Designing a minibinder against a cupin domain protein

The surface that the binder covers combines a short strand, the helix that follows it, a C-terminal tail and a loop rich in glycine. Glutamates lie among small nonpolar side chains, and several backbone groups are open to hydrogen bonding. The target is a Cupin 2 conserved barrel domain-containing protein from Pseudomonadota. All structures and binding effects described here are computed, and none is measured in a laboratory.

Target sequence: MIEHNQNPTNSNRIIPCRVASRQEMLTRVARFADLRGASTGLPDMNHPLGVRTLMNVIGFAPPEEGGLSPVGSAASAAAAIAINEGFNLGFASAKPGCGAFAHVHDTNETFMPLTGRWRFFFNEGSEQEHVDLGPYDVISMPAGIARGFENITEGDPEAESLLLYVIAGTQPKVEYTENAVQRFAPYQPNTQ

Starting binder sequence: MLSEKGQKFYEKAKEKLRAKGIDPDDPNHKFEPFNAYESKDGYLDLYLKNKKTKLVSVYQFKFK

Modelled complex:
Amino acid sequence: MIEHNQNPTNSNRIIPCRVASRQEMLTRVARFADLRGASTGLPDMNHPLGVRTLMNVIGFAPPEEGGLSPVGSAASAAAAIAINEGFNLGFASAKPGCGAFAHVHDTNETFMPLTGRWRFFFNEGSEQEHVDLGPYDVISMPAGIARGFENITEGDPEAESLLLYVIAGTQPKVEYTENAVQRFAPYQPNTQ
Amino acid sequence: MLSEKGQKFYEKAKEKLRAKGIDPDDPNHKFEPFNAYESKDGYLDLYLKNKKTKLVSVYQFKFK
Repeated sequence: MIEHNQNPTNSNRIIPCRVASRQEMLTRVARFADLRGASTGLPDMNHPLGVRTLMNVIGFAPPEEGGLSPVGSAASAAAAIAINEGFNLGFASAKPGCGAFAHVHDTNETFMPLTGRWRFFFNEGSEQEHVDLGPYDVISMPAGIARGFENITEGDPEAESLLLYVIAGTQPKVEYTENAVQRFAPYQPNTQ
Repeated sequence: MLSEKGQKFYEKAKEKLRAKGIDPDDPNHKFEPFNAYESKDGYLDLYLKNKKTKLVSVYQFKFK
């Protein structure tokens, strides 16, 4: 008796297939011109150099009660495509000099500038380095490293530039470095 | 570093934090209070520092 050792059924796994209605597929379309931006919801946005707008397109599961969303509560609530696909996708816009302060995720975060020129830094202190990227360049930030970004576009200081961000995971977390918090804590709102 | 008002809000939040496994009074807990602010919208913003990583988590509770 001769057994065939190819295992073709494992390599031929069938992908489920169905017909989607037009109505279903339109719920999965987001047109850039219709996106709503959010400029609050993350505490570093209160710092003059943290001012930016997030346009959340594909969302993820809400954070645990009270937990901070990686895109902030305002952008998280405004996902244009309200699905949970194992990643978030959206856009950030900011003026030159503005960006995100040093933070860490438990999942991958990938950036692609769409306009302007952007500095992406990683690590902190004596280990901090950066790369400067332009439109369509990509950086993939591993989980567990401190990272952030800054719009470094020259010219008009009032002109906003745009980048795409993708955060992997169904419920990604965010934490700030102690130094980042010390920089933006004085700018948090007060009750009076 | 917590203000007097921030300390009061932190004490009110401890029970919710303990339900999530975050008890700063437990000597084996990973976190310690770092800062707390009351927002204009009746929210407490509570900053917890991880004792090992030194990273800061932010929690936002509505206290109404």

The 64-residue binder includes a helix and three strands. Its third strand pairs with the backbone of target Y176, L68 and G66, while its first two strands face the target's helix around V181. Every edit refers to a binder residue, and each trial is made from, and compared with, the best design so far.

1. The first trial, Y59G/Q60E, alters the third strand, where Y59 hydrogen-bonds to target E64 and rests on G66 and G67, and Q60 pairs with the G66 backbone. Predicted affinity is far lower, and the starting design stays. No reliable complex emerges. Glycine may loosen the strand as well as removing the ring, and the new glutamate may be repelled by target E64 and E65.

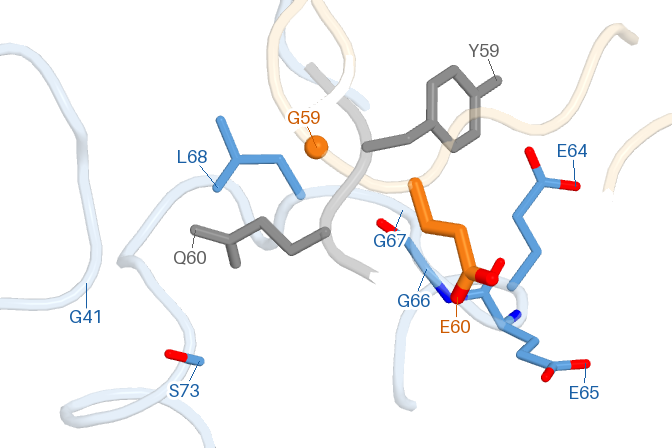
Y59G/Q60E laid onto the earlier pose near target E64 to L68, with old side chains gray, new ones orange and target residues blue. These views use one predicted model apiece and draw its polar contacts as dashes; the description keeps to bonds found in a majority of the models.

2. In K20L/Y37K/K40E/V56S, helix residue K20 starts out hydrogen-bonded to the target's E65 backbone. Y37 touches target Q188, K40 grazes N190, and V56 pairs with Y176 while covering V181. The variant is predicted to bind far worse and is discarded. Its placement is uncertain, but serine plausibly gives poor cover to the nonpolar target V181.

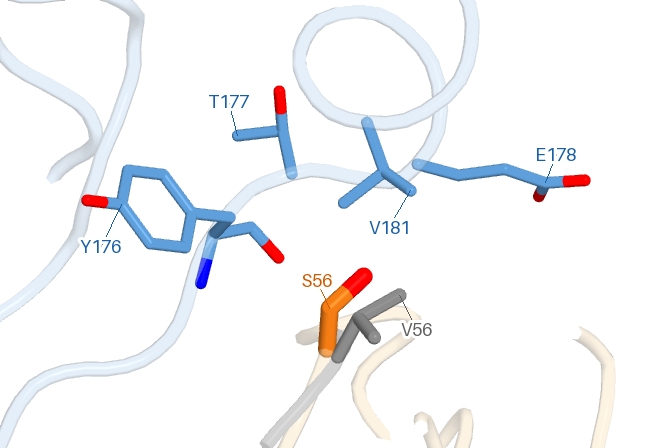
V56S laid onto the earlier pose beside target Y176, E178 and V181.

3. F34Y/K49L changes a first-strand ring lying against target E178 and V181 and a second-strand lysine that forms a salt bridge with E178. The predicted effect is neutral, so neither edit is kept. Y34 retains the ring's contacts, and L49 leans on E178 without a charge. The salt bridge appears dispensable, unless the tyrosine compensates.

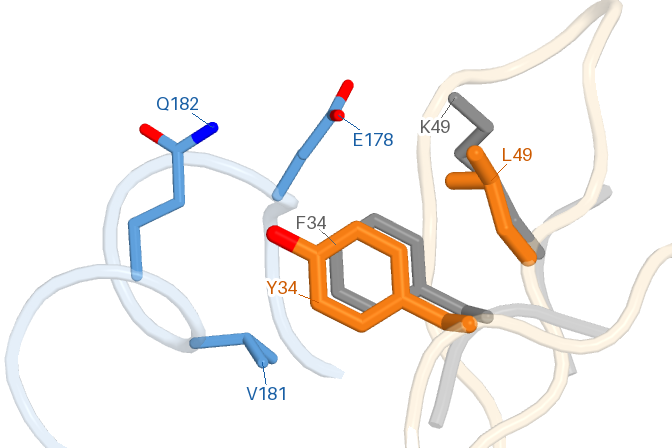
F34Y/K49L beside target E178, V181 and Q182.

4. K20H/F34H/E38S replaces the lysine at target E65, the ring at E178 and V181, and a first-strand glutamate touching T191. Predicted affinity is about the same, and the starting design remains. H20 touches E65 without the hydrogen bond, H34 only brushes target A185, and S38 has no lasting partner. Binder V58 gains contact with target P43, which may offset these losses.

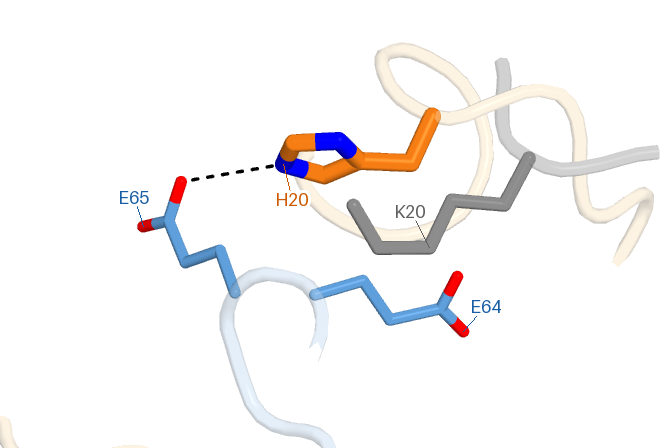
K20H near target E64 and E65.

5. E38V/K40P/K54G removes the glutamate at target T191 and lysines that lightly touch N190 and E178. The variant is predicted to bind about as well and is set aside. V38 skims target N190 and Q192, P40 meets P189, and G54 stays loosely near E178. These charges seem to contribute little here.

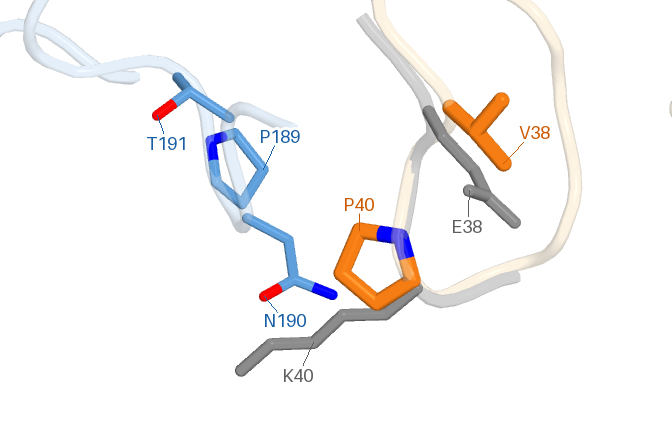
E38V/K40P near target P189, N190 and T191.

6. F34Y/V56I enlarges two residues that touch target V181, with F34 also contacting E178 and V56 pairing with Y176. The predicted effect is positive, and this becomes the best design so far. Y34 now hydrogen-bonds to E178, while I56 keeps the backbone pairing and reaches both E178 and V181. Isoleucine suits a strand, and its extra carbon probably fills the space beside the target's helix. Since F34Y brought no gain alongside K49L, the two edits may work together, though neither is tested alone.

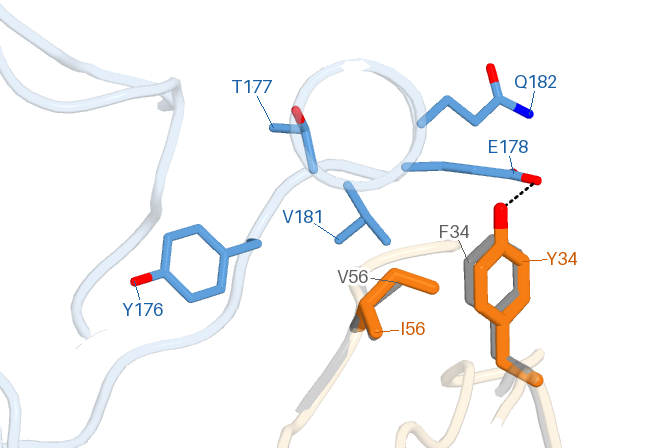
F34Y/V56I against target Y176, E178 and V181.

7. K20Q/K40G/L55E/Y59F involves K20 at target E65, K40 now at P189, L55 against V104, E175 and T177, and Y59 over G66 and G67. These edits are predicted to impair binding severely and are dropped. The complex cannot be modelled with confidence. L55E is a likely contributor, because it would put a negative charge against nonpolar target V104 and acidic E175.

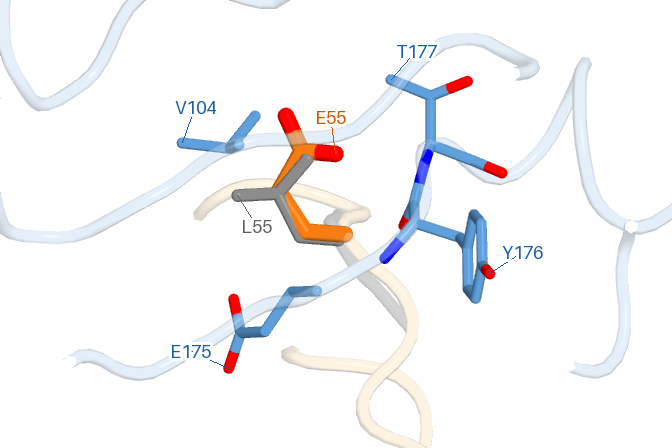
L55E beside target V104, E175 and T177.

8. L2A/K54N/I56M alters a loop leucine with no stable partner, a lysine grazing target E178, and the isoleucine covering E178 and V181. Predicted affinity is lower, so the trial 6 design stays. M56 keeps the same partners, but binder Y34 loses its hydrogen bond to target E178 and binder K40 leaves P189. Flexible methionine may support its surroundings less well than branched isoleucine.

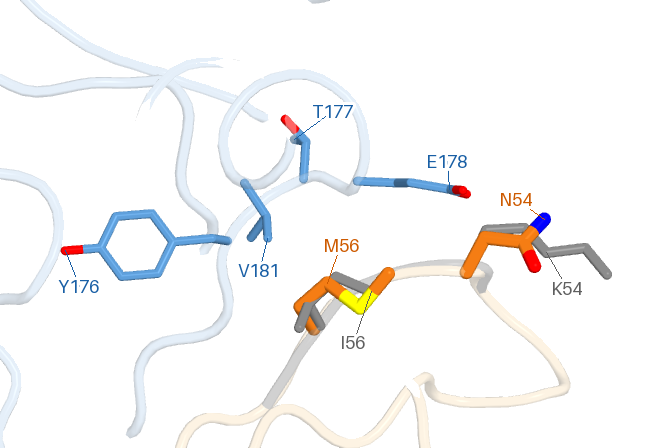
K54N/I56M near target Y176, E178 and V181.

9. In E38D/S39D/Y59F, the first two residues initially skim the target's tail around P189, and Y59 lies over G66 and G67. Predicted binding is essentially unchanged, and the edits are not retained. D38 hydrogen-bonds to target N190 and D39 meets P189, but binder K40 loses P189 and F59 touches only G66. Gains and losses may cancel.

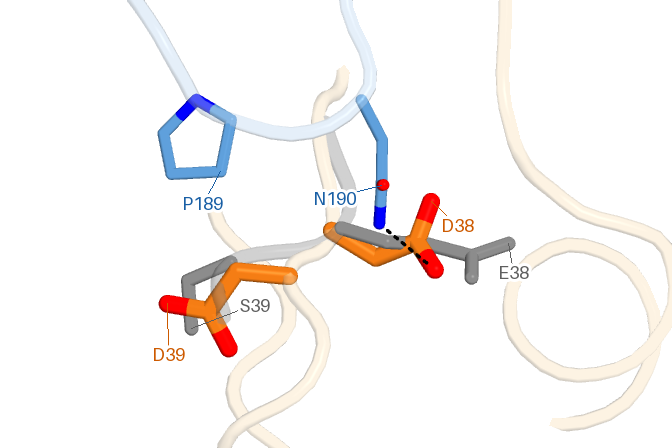
E38D/S39D beside target P189 and N190.

10. Q7K/F31L/D45Q changes helix residue Q7 and strand residue D45, which have no stable partners, and F31, which brushes target E175. The predicted effect is negligible, leaving the trial 6 design in place. K7 and L31 make no lasting contact and Q45 only grazes target Q188, as might be expected of peripheral positions.

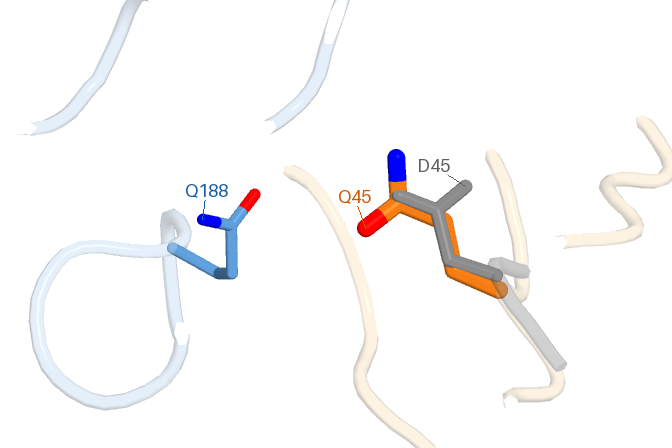
D45Q near target Q188.

11. Y34F/L55Y/V58W removes the hydroxyl bonded to target E178 and enlarges two third-strand residues: L55, against V104, E175 and T177, and V58, against P43, L68 and Y176. The variant is predicted to bind much worse and is rejected. F34 loses the hydrogen bond, Y55 loses E175, and W58 trades Y176 for G41. The large rings may disturb the strand's fit, although the lost hydroxyl could also matter.

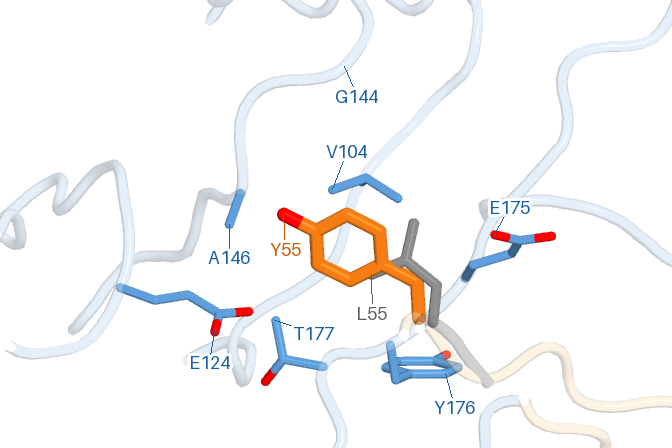
L55Y among target V104, E175, Y176 and T177.

12. E38H/Y47E/S57D edits E38, loosely near target P189 and N190; Y47, which covers V181 and F184; and S57, which hydrogen-bonds to E175. The predicted effect is strongly negative, and nothing is carried forward. No dependable pose is found. Presumably E47 suits the nonpolar patch poorly, and D57 sets a carboxylate against another where serine could donate a hydrogen bond.

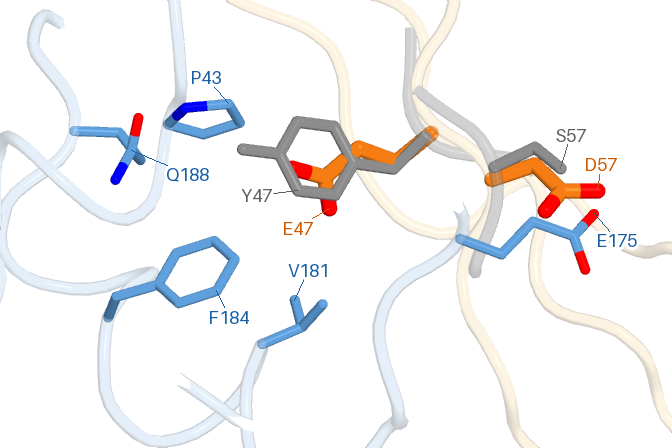
Y47E/S57D laid onto the earlier pose near target E175, V181 and F184.

13. H29S/E38D/S39D/D45R changes H29 and D45, both without stable partners, and the pair that skims the target's tail around P189. The combination is predicted to improve binding and becomes the best design so far. D39 hydrogen-bonds to target N46 and Q188, R45 meets P43, D38 grazes Q188, and S29 remains unengaged. Binder Y34 adds a hydrogen bond to target Q182. The same aspartates gave no gain in trial 9, so their benefit may depend on context, perhaps the charge reversal at binder position 45.

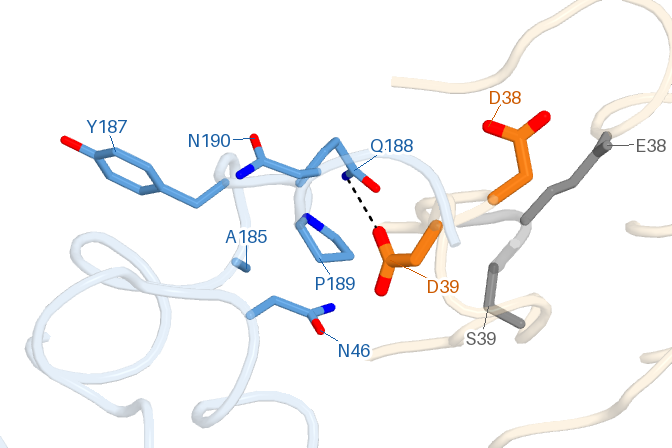
E38D/S39D near target N46, Q188, P189 and N190.

14. E15A/Y59F pairs a helix position lacking stable target contact with the tyrosine over target G66 and G67. Predicted affinity hardly moves, and the trial 13 design stays. A15 remains unengaged, F59 touches only G66, and binder D39 loses its bond to target N46. The hydroxyl at position 59 appears unnecessary, making Y59F an unlikely cause of the trial 7 result.

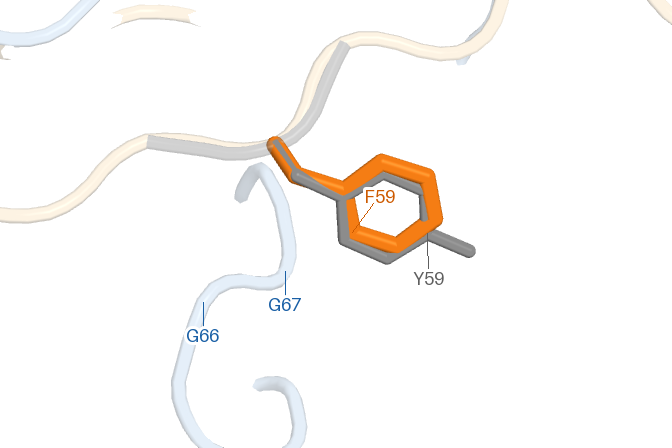
Y59F beside target G66 and G67.

15. F31K/Y34H/Y37I/K40Y replaces F31, which brushes target E175; Y34, hydrogen-bonded to E178 and Q182; Y37, against A185 and P186; and K40, whose backbone bonds to Q188. This variant is predicted to bind worse and is not kept. K31 still brushes E175, H34 loses both hydrogen bonds and its V181 contact, I37 moves to Q188 and P189, and Y40 merely grazes Q188. Histidine was tolerated in trial 4, but here it displaces a tyrosine with more contacts to lose.

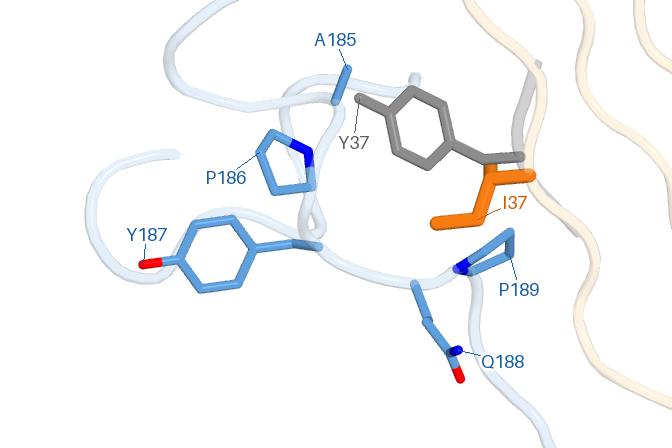
Y37I beside target A185, P186, Q188 and P189.

16. Y34F/Y37F/N50F/I56D removes hydroxyls from the rings at target E178 and A185, replaces an asparagine grazing E175, and changes the isoleucine covering E178 and V181. Predicted affinity falls sharply, and the edits are discarded. The pose is unresolved, but D56 would face both a like charge and a nonpolar surface. Together with trial 2, this suggests that binder position 56 needs a hydrophobic side chain.

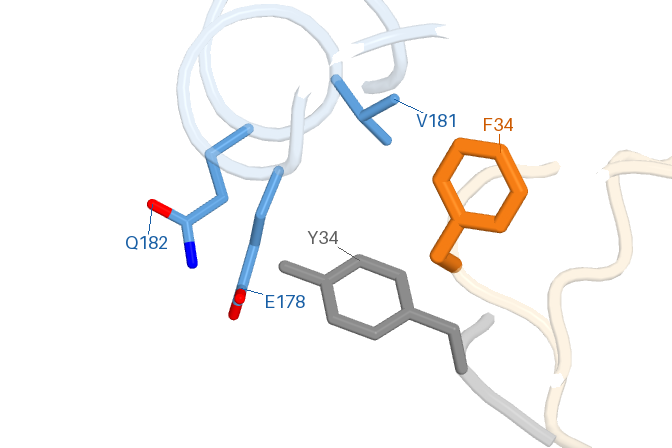
Y34F laid onto the earlier pose near target E178, V181 and Q182.

17. N35L/Y47L/Y59F changes first-strand N35, which has no stable partner; Y47, against target V181, F184 and A185; and Y59, over G66 and G67. The variant is predicted to bind better and becomes the best design so far. The pose shifts: L35 meets A185 and T191, L47 retains only V181, and F59 just brushes G66. Binder M1 and A36 pair with the backbone of target T191 and Q192, and binder L2 touches Q192. The new leucine surface and the smaller residue at 47 may together let the target's tail settle along the first strand.

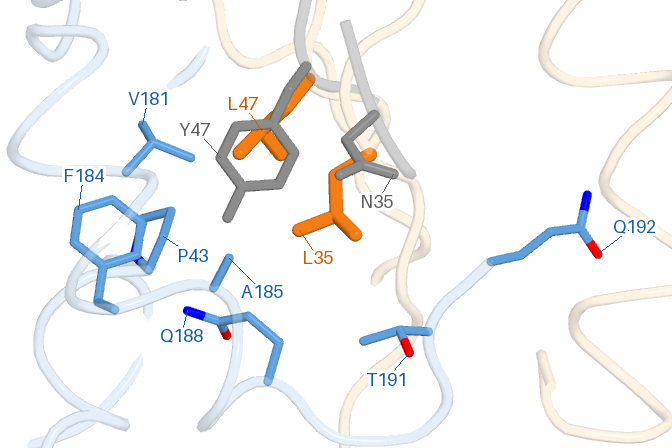
N35L/Y47L near target V181, F184, A185 and T191.

18. L2S/S3F/Y34H/D39L alters L2 at target Q192, S3 loosely near N190, Y34 at E178 and V181, and D39, which hydrogen-bonds to N46 and touches P189. The predicted effect is large and negative, so the edits are dropped. S2 and F3 have no lasting contacts, H34 only grazes V181, and L39 keeps just P189. Binder M1, L35 and D38 also lose contacts with the tail, suggesting that its attachments depend on one another.

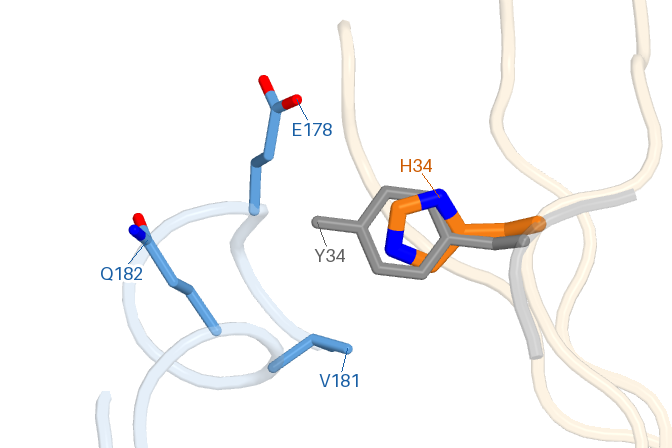
Y34H near target E178, V181 and Q182.

The best design overall comes from trial 17 and carries H29S/F34Y/N35L/E38D/S39D/D45R/Y47L/V56I/Y59F. It is predicted to bind far better than the starting design, with a confidently modelled interface.

Final binder sequence: MLSEKGQKFYEKAKEKLRAKGIDPDDPNSKFEPYLAYDDKDGYLRLLLKNKKTKLISVFQFKFK

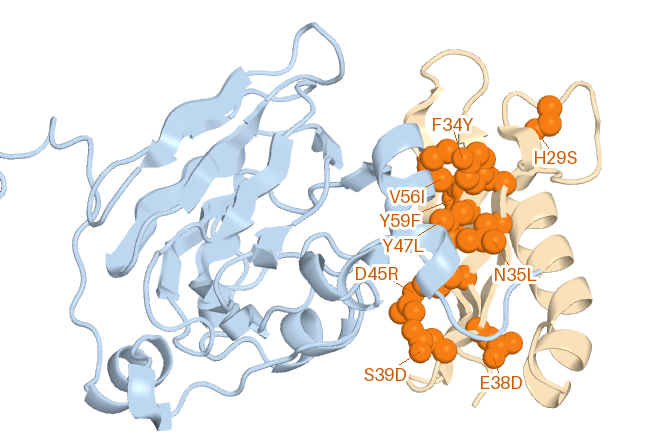
The final complex, with the target pale blue, the binder pale orange and side chains that differ from the start as orange spheres.

The predictions favor a binder whose third strand pairs with target Y176 and G66 and presents moderately sized nonpolar side chains: leucine at 55 against target V104, isoleucine at 56 against V181, and valine at 58 against P43 and L68. Around the target's acidic residues they favor hydrogen-bond donors, with binder Y34 at E178 and S57 at E175, while binder K16 and K49 retain salt bridges to target E65 and E178. Binder position 47 accepts tyrosine or leucine over target V181, and position 59 accepts either tyrosine or phenylalanine.

Along the target's tail, the favored arrangement combines backbone pairing, nonpolar contact from binder L2, L35 and Y37, and hydrogen bonds from binder D38 and D39 to target N190 and N46. The predictions disfavor acids at binder positions 47, 55 to 57 and 60, serine at 56, glycine at 59, bulky rings at 55 and 58, and replacing Y34 once its hydrogen bond has formed. Because every trial combines edits, these preferences remain inferences about individual positions.